# Editing an antibody Fv against an ACB domain-containing protein

The target is a eukaryotic ACB domain-containing protein: MPKTFEEAAAAIKDWNPTNQPSNDDKLTIYALYKQATVGDNNTPRPGMFDLTGKAKHDAWTAKKGLSQEDAKAAYVAEVERQMSVYQ

The starting Fv: VH: QVQLVQSGGEVKKPGASVKVSCKASGYISTYYLVSWVRQAPGQGLEWMGWIMPSEDKTNYEQKFQGRVTMTTDTSTGTAYMELRSLTSDDTAVYYCARIEPNVSLFDDSGNMIVWGQGTTVTVSS VL: DIQLTQSPDSLAVSLGERATINCKSSQSVPKNYYGQDDLAWYQQKPGQPPKLLIYWASTRHSGVPDRFSGSGSGTDFTLTISSLQAEDVAVYYCQQKSRTTVTFGGGTKVDIK

Backbone model:
Amino acid sequence: MPKTFEEAAAAIKDWNPTNQPSNDDKLTIYALYKQATVGDNNTPRPGMFDLTGKAKHDAWTAKKGLSQEDAKAAYVAEVERQMSVYQ
Amino acid sequence: QVQLVQSGGEVKKPGASVKVSCKASGYISTYYLVSWVRQAPGQGLEWMGWIMPSEDKTNYEQKFQGRVTMTTDTSTGTAYMELRSLTSDDTAVYYCARIEPNVSLFDDSGNMIVWGQGTTVTVSS
Amino acid sequence: DIQLTQSPDSLAVSLGERATINCKSSQSVPKNYYGQDDLAWYQQKPGQPPKLLIYWASTRHSGVPDRFSGSGSGTDFTLTISSLQAEDVAVYYCQQKSRTTVTFGGGTKVDIK
């Protein structure tokens, strides 16, 4: 049986793989979580020198138009994918 | 982990130009900024400008406007700083600093910053 | 443009004693998204590039010992080394980032008395 969104989010909290995910993979999980829980990003973009904040903001903005229901399904799939790749 | 290696030291005459390279190796984010900073002998750190290739932007300190050009070559992971119309006041160690996102799953963190080893440029007649 | 003035230019402190370095900005330092002042402190040893110690005025960079702390807001900032160690002999610089520009303070040389 596939995980529910709530189960996947809980699993991520306890997840501490020896082989850490790349920045891009971390951004994907972050962006899908925000799209699933908040919806479209309507926050202002961070300043020029806040590269981390800009990367997170832009990754979430790229999910614009994805319904919260579809974002939850994508989040579950991505968590399972990353947990199989990173151990 | 990203490492930066700068080109070797140079001796130049007044009026010449110098082009310093800064090559990144290891994993490289697509989202980064390179800042150039110089330090004259016995003096403090002086910011010269930055380049952000992902946004096709540069910004130079007013003092260097018209004399400096910062570029990148993404195929080699190399940043360049060219300083023209050199005078003895340009004698310094020139540093590149590469700034990238440092993403965490659970909290916000500052950027990752890596510095090159420095390139000594000596301008003498 | 924002100018940063550090004081003192140099100081000598006995091993294990407190060193205090001040950085004064000509204008209020811009705040990040979280409302923190975007001011950093760097350590530089001879022949080496600068090393980041503190960012966002008071946040220690990863791996920086607890004896380093930053404080202040607006225009007045302080780097404190609570118990000076031999390896802390260096020049220290404050740095601010405005919207598109970067400024460094003039530096403070710290020596052992």

Numbering is sequential along each chain. Binder residues are marked heavy or light, and unmarked ones belong to the target. All structures and outcomes are computed, so every statement about binding is a prediction from a modeled interface.

The site combines an exposed hydrophobic stretch (M48, F49, L51) with helical surfaces rich in lysine (K26, K54, K56). Initially, heavy L33, heavy W50, light K97 and light V102 gather around F49, while heavy CDR3 runs from L51 and T52 toward I12 and W15. Each trial is compared with the parent, the best design so far.

## Heavy E55->D / heavy V103->N

The predicted effect is strongly negative, and the variant has no reliable pose. In the parent, heavy E55 in CDR2 forms salt bridges with R45 and K54, and heavy V103 in CDR3 rests against N23, K26 and L27. Aspartate may be too short for those bridges, and asparagine too polar for that packing.

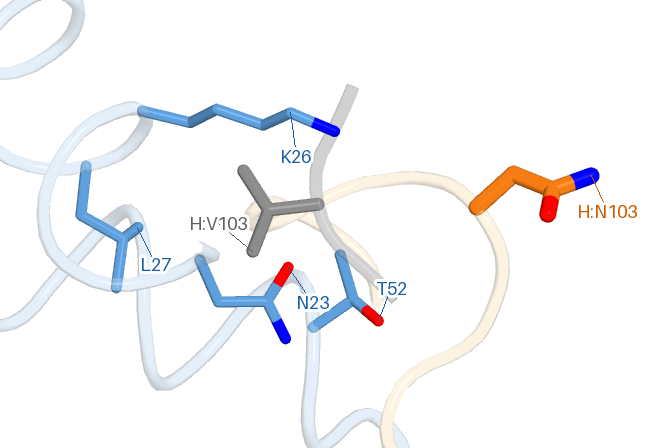
Heavy V103->N overlaid on the parent's pose near N23, K26, L27 and T52, with old side chains gray, new ones orange and target residues blue. The close-ups each come from a single predicted structure, whose polar contacts are dashed; a bond that most other predictions lack is treated as absent in the text.

## Heavy Y27->K / heavy Y31->W / light K97->L

The predicted effect is neutral, so the parent stays. In CDR1, heavy Y27 only grazes D24, and lysine finds no lasting partner. Tryptophan at heavy 31 gives up tyrosine's packing on A55 and hydrogen bond to D58 for glancing contacts. Light L97 meets F49 as lysine did, suggesting that a hydrocarbon surface is enough there.

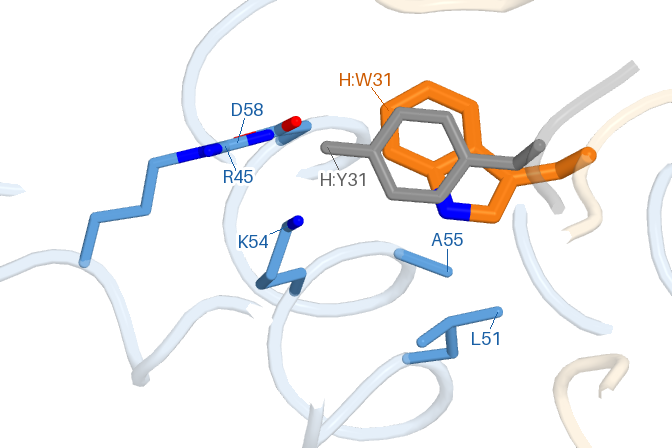
Heavy Y31->W beside R45, L51, K54, A55 and D58.

## Heavy F106->V / heavy S109->Y

This CDR3 pair is predicted to destabilize the complex, and its placement becomes uncertain. Heavy F106 lies against I12 and K13, which valine may struggle to reach. Heavy S109 just brushes T52, where a tyrosine ring could crowd the loop.

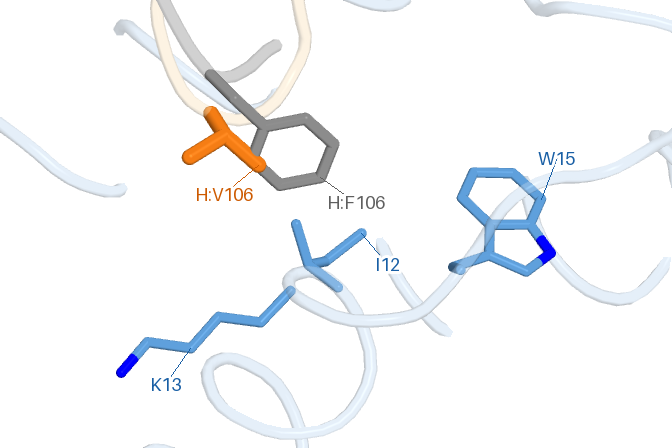
Heavy F106->V with I12, K13 and W15.

## Heavy Y27->L / heavy K57->G / heavy N102->F

Here the predicted effect is sharply negative, with no trustworthy arrangement to inspect. Heavy Y27 contributes little direct contact, but glycine removes the heavy K57 side chain that leans on M48. Heavy N102 bonds to T52 through its backbone, so phenylalanine could do harm indirectly, by reshaping CDR3.

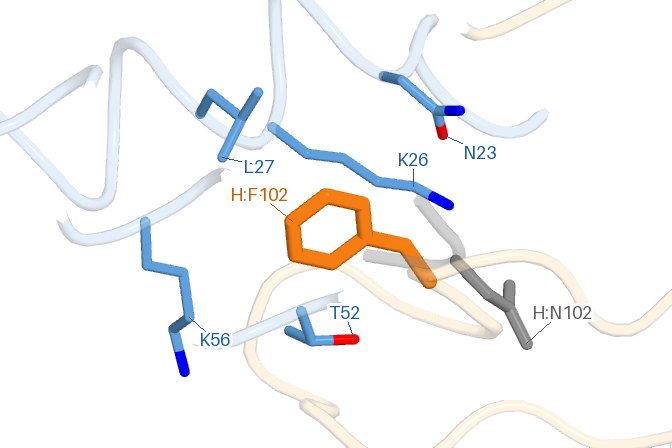
Heavy N102->F near N23, K26, L27, T52 and K56.

## Heavy N102->Y / heavy L105->N

These edits are predicted to destabilize the complex severely, leaving the binding mode unresolved. Heavy L105 sits against W15, I29 and K26, a largely nonpolar setting that probably suits asparagine poorly. Heavy 102 again receives an aromatic ring, which may also disturb the backbone bond to T52.

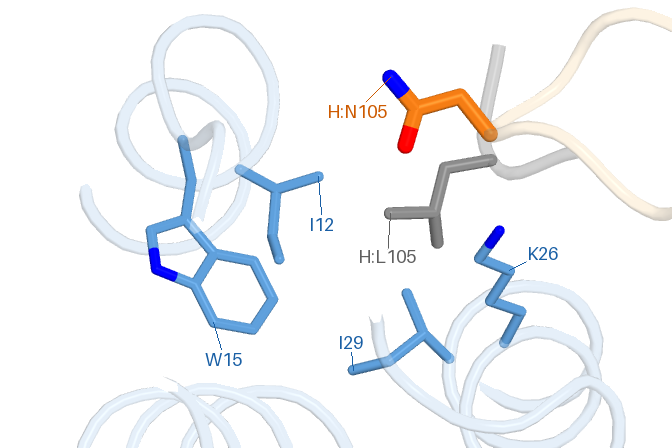
Heavy L105->N among I12, W15, K26 and I29.

## Heavy Y31->W / heavy Y32->P

The predicted effect is very negative, and the model cannot settle on a pose. Tryptophan at heavy 31 appeared in a neutral trial, so suspicion falls on proline. Heavy Y32 hardly reaches L51, but proline restricts the backbone and removes an amide hydrogen, possibly distorting CDR1.

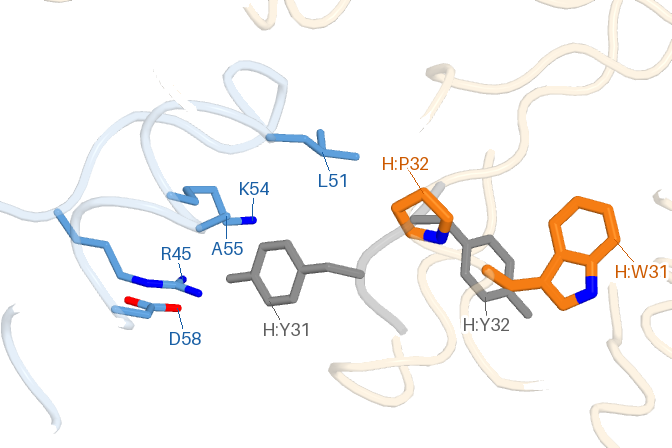
Heavy Y31->W / heavy Y32->P overlaid on the parent's pose by R45, L51, K54, A55 and D58.

## Heavy P101->D / heavy N111->D

The two aspartates are predicted to stabilize the complex, and this becomes the parent. Heavy D101 keeps proline's contact with L51 but loses those with N23, T52 and A55. Heavy D111 retains hydrogen bonds to L51 and T52, drops one to the F49 backbone, and sits near the like-charged D50.

Those local changes do not explain the gain. Added negative charge may suit this lysine-rich face, and neighbors also adjust. Light Y33 gains packing and a hydrogen bond with Y30, while heavy Y31 trades its D58 bond for contact with L51.

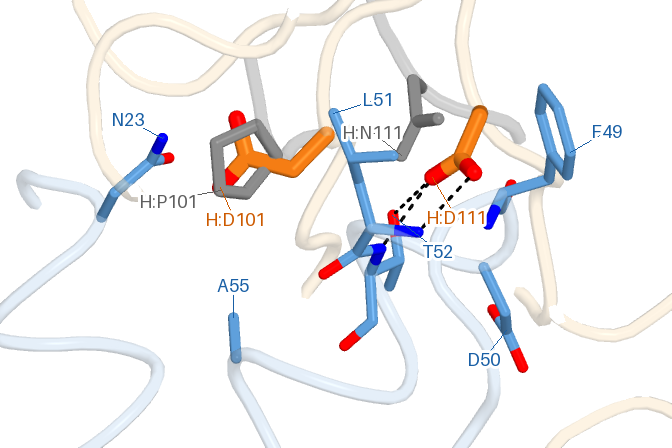
Heavy P101->D / heavy N111->D with N23, F49, D50, L51, T52 and A55.

## Heavy V103->I / light R99->I

The predicted effect is positive, and both edits carry forward. Heavy I103 keeps valine's contacts with K26 and L27 and also reaches N23 and T52, so its extra carbon plausibly fills spare room. In light CDR3, isoleucine loses arginine's contacts with R45 and G47 but preserves the backbone hydrogen bond with M48. It also removes a positive charge near R45, which may help.

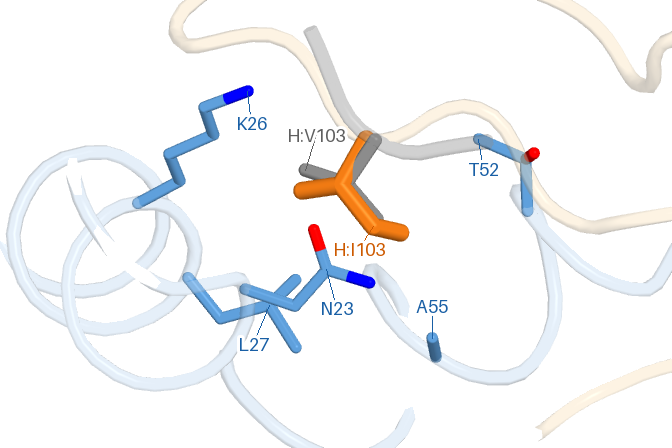
Heavy V103->I against N23, K26, L27, T52 and A55.

## Heavy W50->Q / heavy I103->S / heavy L105->I

A large destabilization is predicted, without a dependable pose. Three hydrophobic contacts change at once. Glutamine replaces the heavy CDR2 ring covering M48 and F49, serine strips most of the bulk beside K26 and L27, and isoleucine moves the branch point of the side chain facing W15. Their shares cannot be separated.

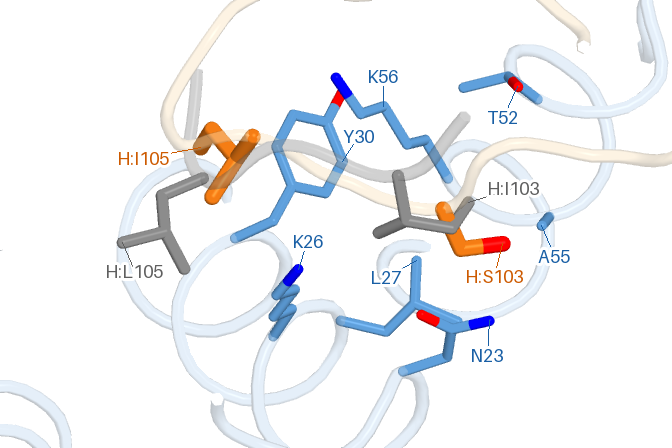
Heavy I103->S / heavy L105->I near N23, K26, L27, Y30, T52, A55 and K56.

## Heavy D101->A / light Q36->K

The predicted effect is negative. Heavy A101 still touches L51, and light 36 in CDR1 has no stable target contact either way. Both edits make the binder more positive, which may be unwelcome near so many lysines. Elsewhere, heavy Y31 gains A55 but loses a bond to K54, heavy I103 leaves T52, and light Y33 stops packing against Y30.

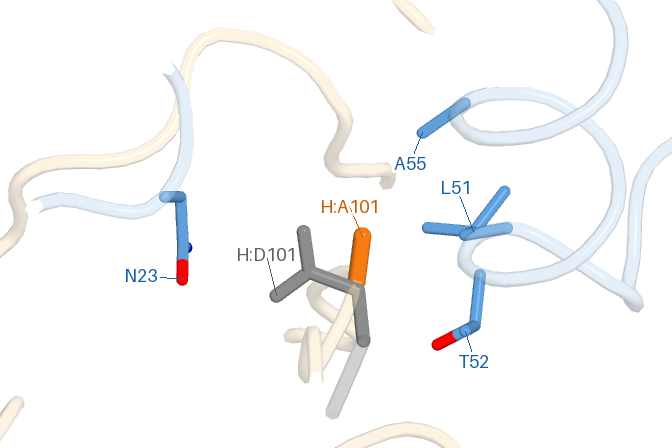
Heavy D101->A beside N23, L51, T52 and A55.

## Heavy S109->V / light I99->R

This combination is predicted to destabilize the complex. Valine loses serine's faint contacts with T52 and K56. The restored arginine regains its hydrogen bond to the R45 backbone, yet the design still falls behind. The returning positive charge or the lost hydroxyl could be responsible.

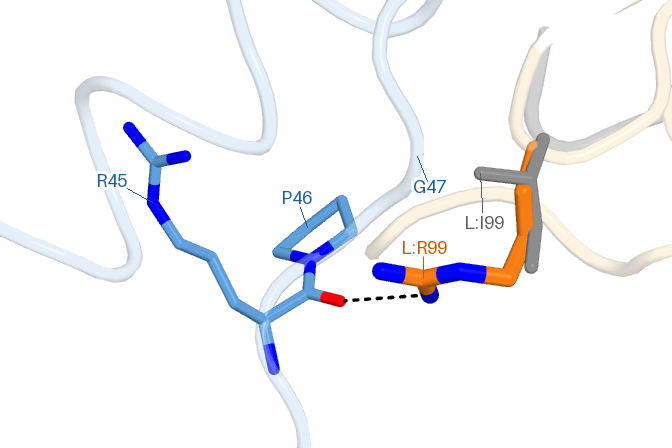
Light I99->R with R45, P46 and G47.

## Heavy L105->Y / heavy F106->M / light Y33->F

For this trio the predicted effect is positive, giving a new parent. Heavy Y105 meets the same I12, W15, K26 and I29 as leucine, with a broader surface. Heavy M106 moves from I12 and K13 to the target's Y33, keeping a backbone bond to K56.

In CDR1, light F33 gives up the hydrogen bond to Y30 but adds W60 to its packing against Y30, P46, G53, K56 and H57. Heavy D107 also gains contact with K34, while heavy I103 loses its backbone bond to K26. Better packing seems to outweigh the lost bonds, though no edit is isolated.

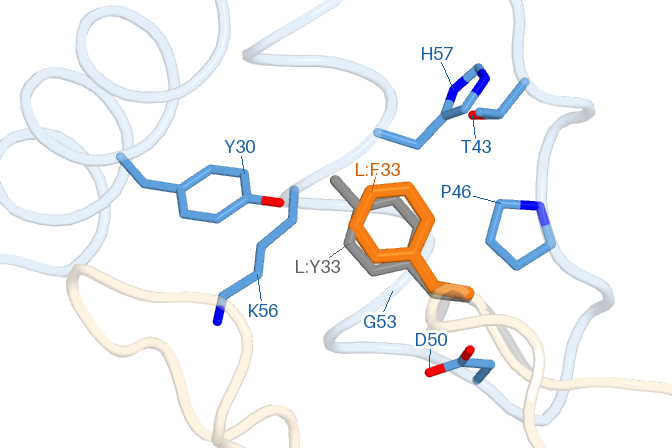
Light Y33->F among Y30, T43, P46, D50, G53, K56 and H57.

## Heavy M52->L / heavy I99->A / heavy Y105->H

The complex is predicted to be much less stable, and no convincing pose emerges. Heavy M52 in CDR2 contacts L51, which branched leucine may fit differently. Heavy I99 only skims F49 and L51 but could support the base of CDR3. Histidine offers W15 and I29 a smaller, more polar ring than tyrosine.

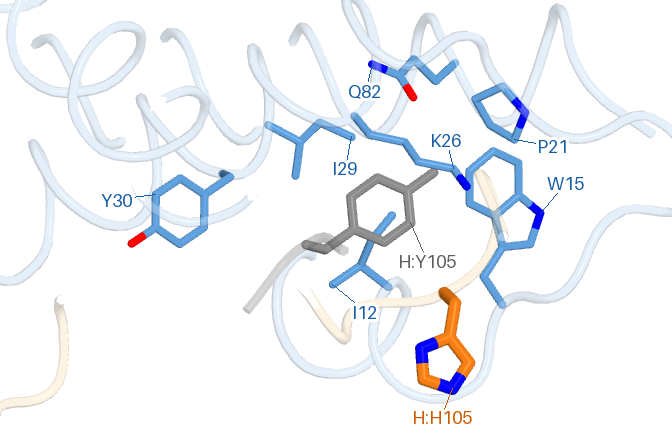
Heavy Y105->H overlaid on the parent's pose near I12, W15, P21, K26, I29, Y30 and Q82.

## Heavy D101->A / heavy Y105->L / heavy S109->V

The predicted effect is heavily negative. Alanine keeps the L51 contact but removes a negative charge, leucine no longer reaches I12, and valine cannot make serine's hydrogen bond to K56. Heavy S104 loses its K56 bond too. Heavy Y31 shifts from L51 and K54 to A55 and D58, and heavy E55 regains R45, evidently without making up the loss.

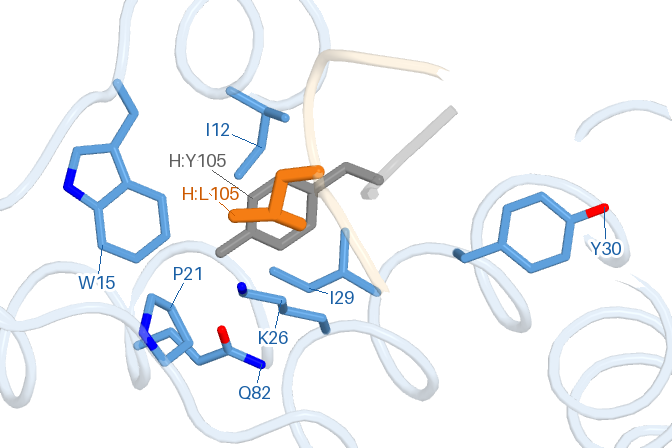
Heavy Y105->L with I12, W15, P21, K26, I29, Y30 and Q82.

## Heavy M52->R / heavy S109->E / heavy D111->L

These changes are predicted to destabilize the complex greatly, and its geometry is uncertain. Arginine would bring positive charge to L51, near K54. Glutamate could in principle pair with K56, but may be too long for serine's place. Leucine cannot reproduce the side-chain hydrogen bonding of heavy D111 around L51 and T52.

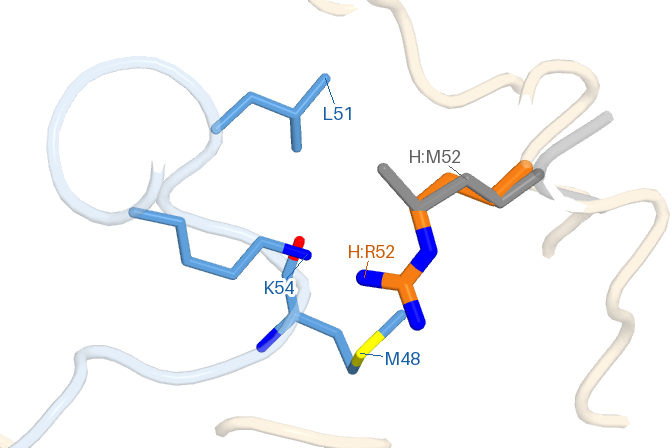
Heavy M52->R overlaid on the parent's pose beside M48, L51 and K54.

## Heavy L33->F / heavy S104->D / heavy S109->G

The predicted effect is strongly negative, with no credible placement. Heavy L33 in CDR1 fits against F49 and L51, where phenylalanine may be too bulky. Both serines hydrogen-bond to K56, and glycine removes one hydroxyl while aspartate changes the other site's shape and charge. Extra negative charge alone does not guarantee a gain.

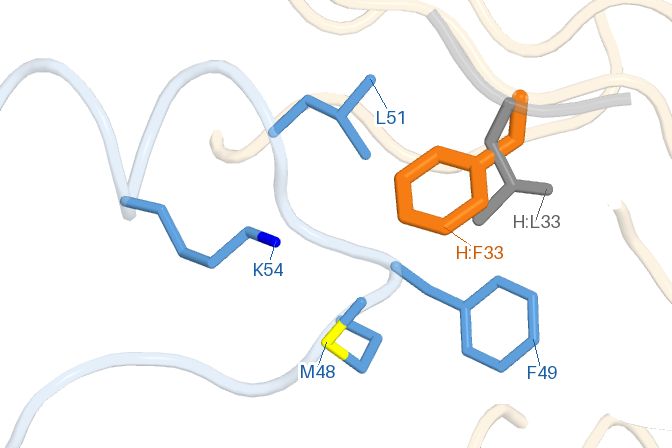
Heavy L33->F overlaid on the parent's pose by M48, F49, L51 and K54.

## The resulting design

The best design carries heavy P101->D / V103->I / L105->Y / F106->M / N111->D and light Y33->F / R99->I. It is predicted to form a far more stable complex than the start, with a confidently modeled interface.

Its sequence: VH: QVQLVQSGGEVKKPGASVKVSCKASGYISTYYLVSWVRQAPGQGLEWMGWIMPSEDKTNYEQKFQGRVTMTTDTSTGTAYMELRSLTSDDTAVYYCARIEDNISYMDDSGDMIVWGQGTTVTVSS VL: DIQLTQSPDSLAVSLGERATINCKSSQSVPKNFYGQDDLAWYQQKPGQPPKLLIYWASTRHSGVPDRFSGSGSGTDFTLTISSLQAEDVAVYYCQQKSITTVTFGGGTKVDIK

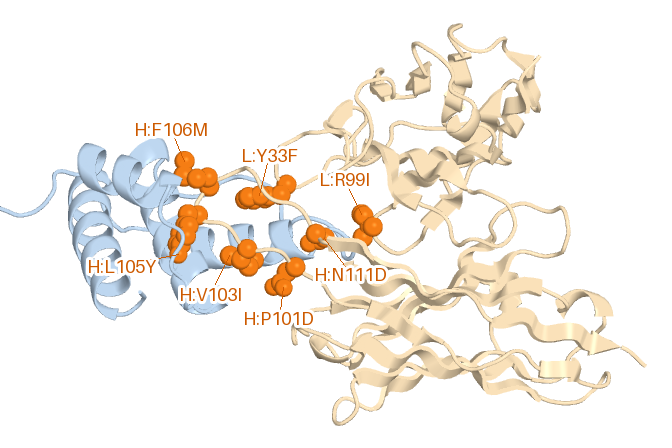
The whole final complex, with the target pale blue, the binder pale orange and side chains that differ from the start as orange spheres.

## What this target wants

Because edits came in groups, preferences at single positions are inferences. The predictions favor well-fitted nonpolar cover for M48, F49 and L51, supplied by heavy L33, W50 and M52 and light V102. On the helices, they favor isoleucine at heavy 103 against K26 and L27, tyrosine at heavy 105 against I12, W15 and I29, and methionine at heavy 106 against the target's Y33. Light 33 suits an aromatic ring between Y30, H57 and W60.

Around that packing, the predictions favor well-placed polar groups: heavy E55 for K54, heavy D107 for K34, and serines at heavy 104 and 109 for K56. Aspartates at heavy 101 and 111 suit the region around L51 and T52.

They disfavor combinations that add net positive charge, make heavy 50, 103 or 105 smaller and more polar, put an aromatic at heavy 102 or proline at heavy 32, or replace heavy S109.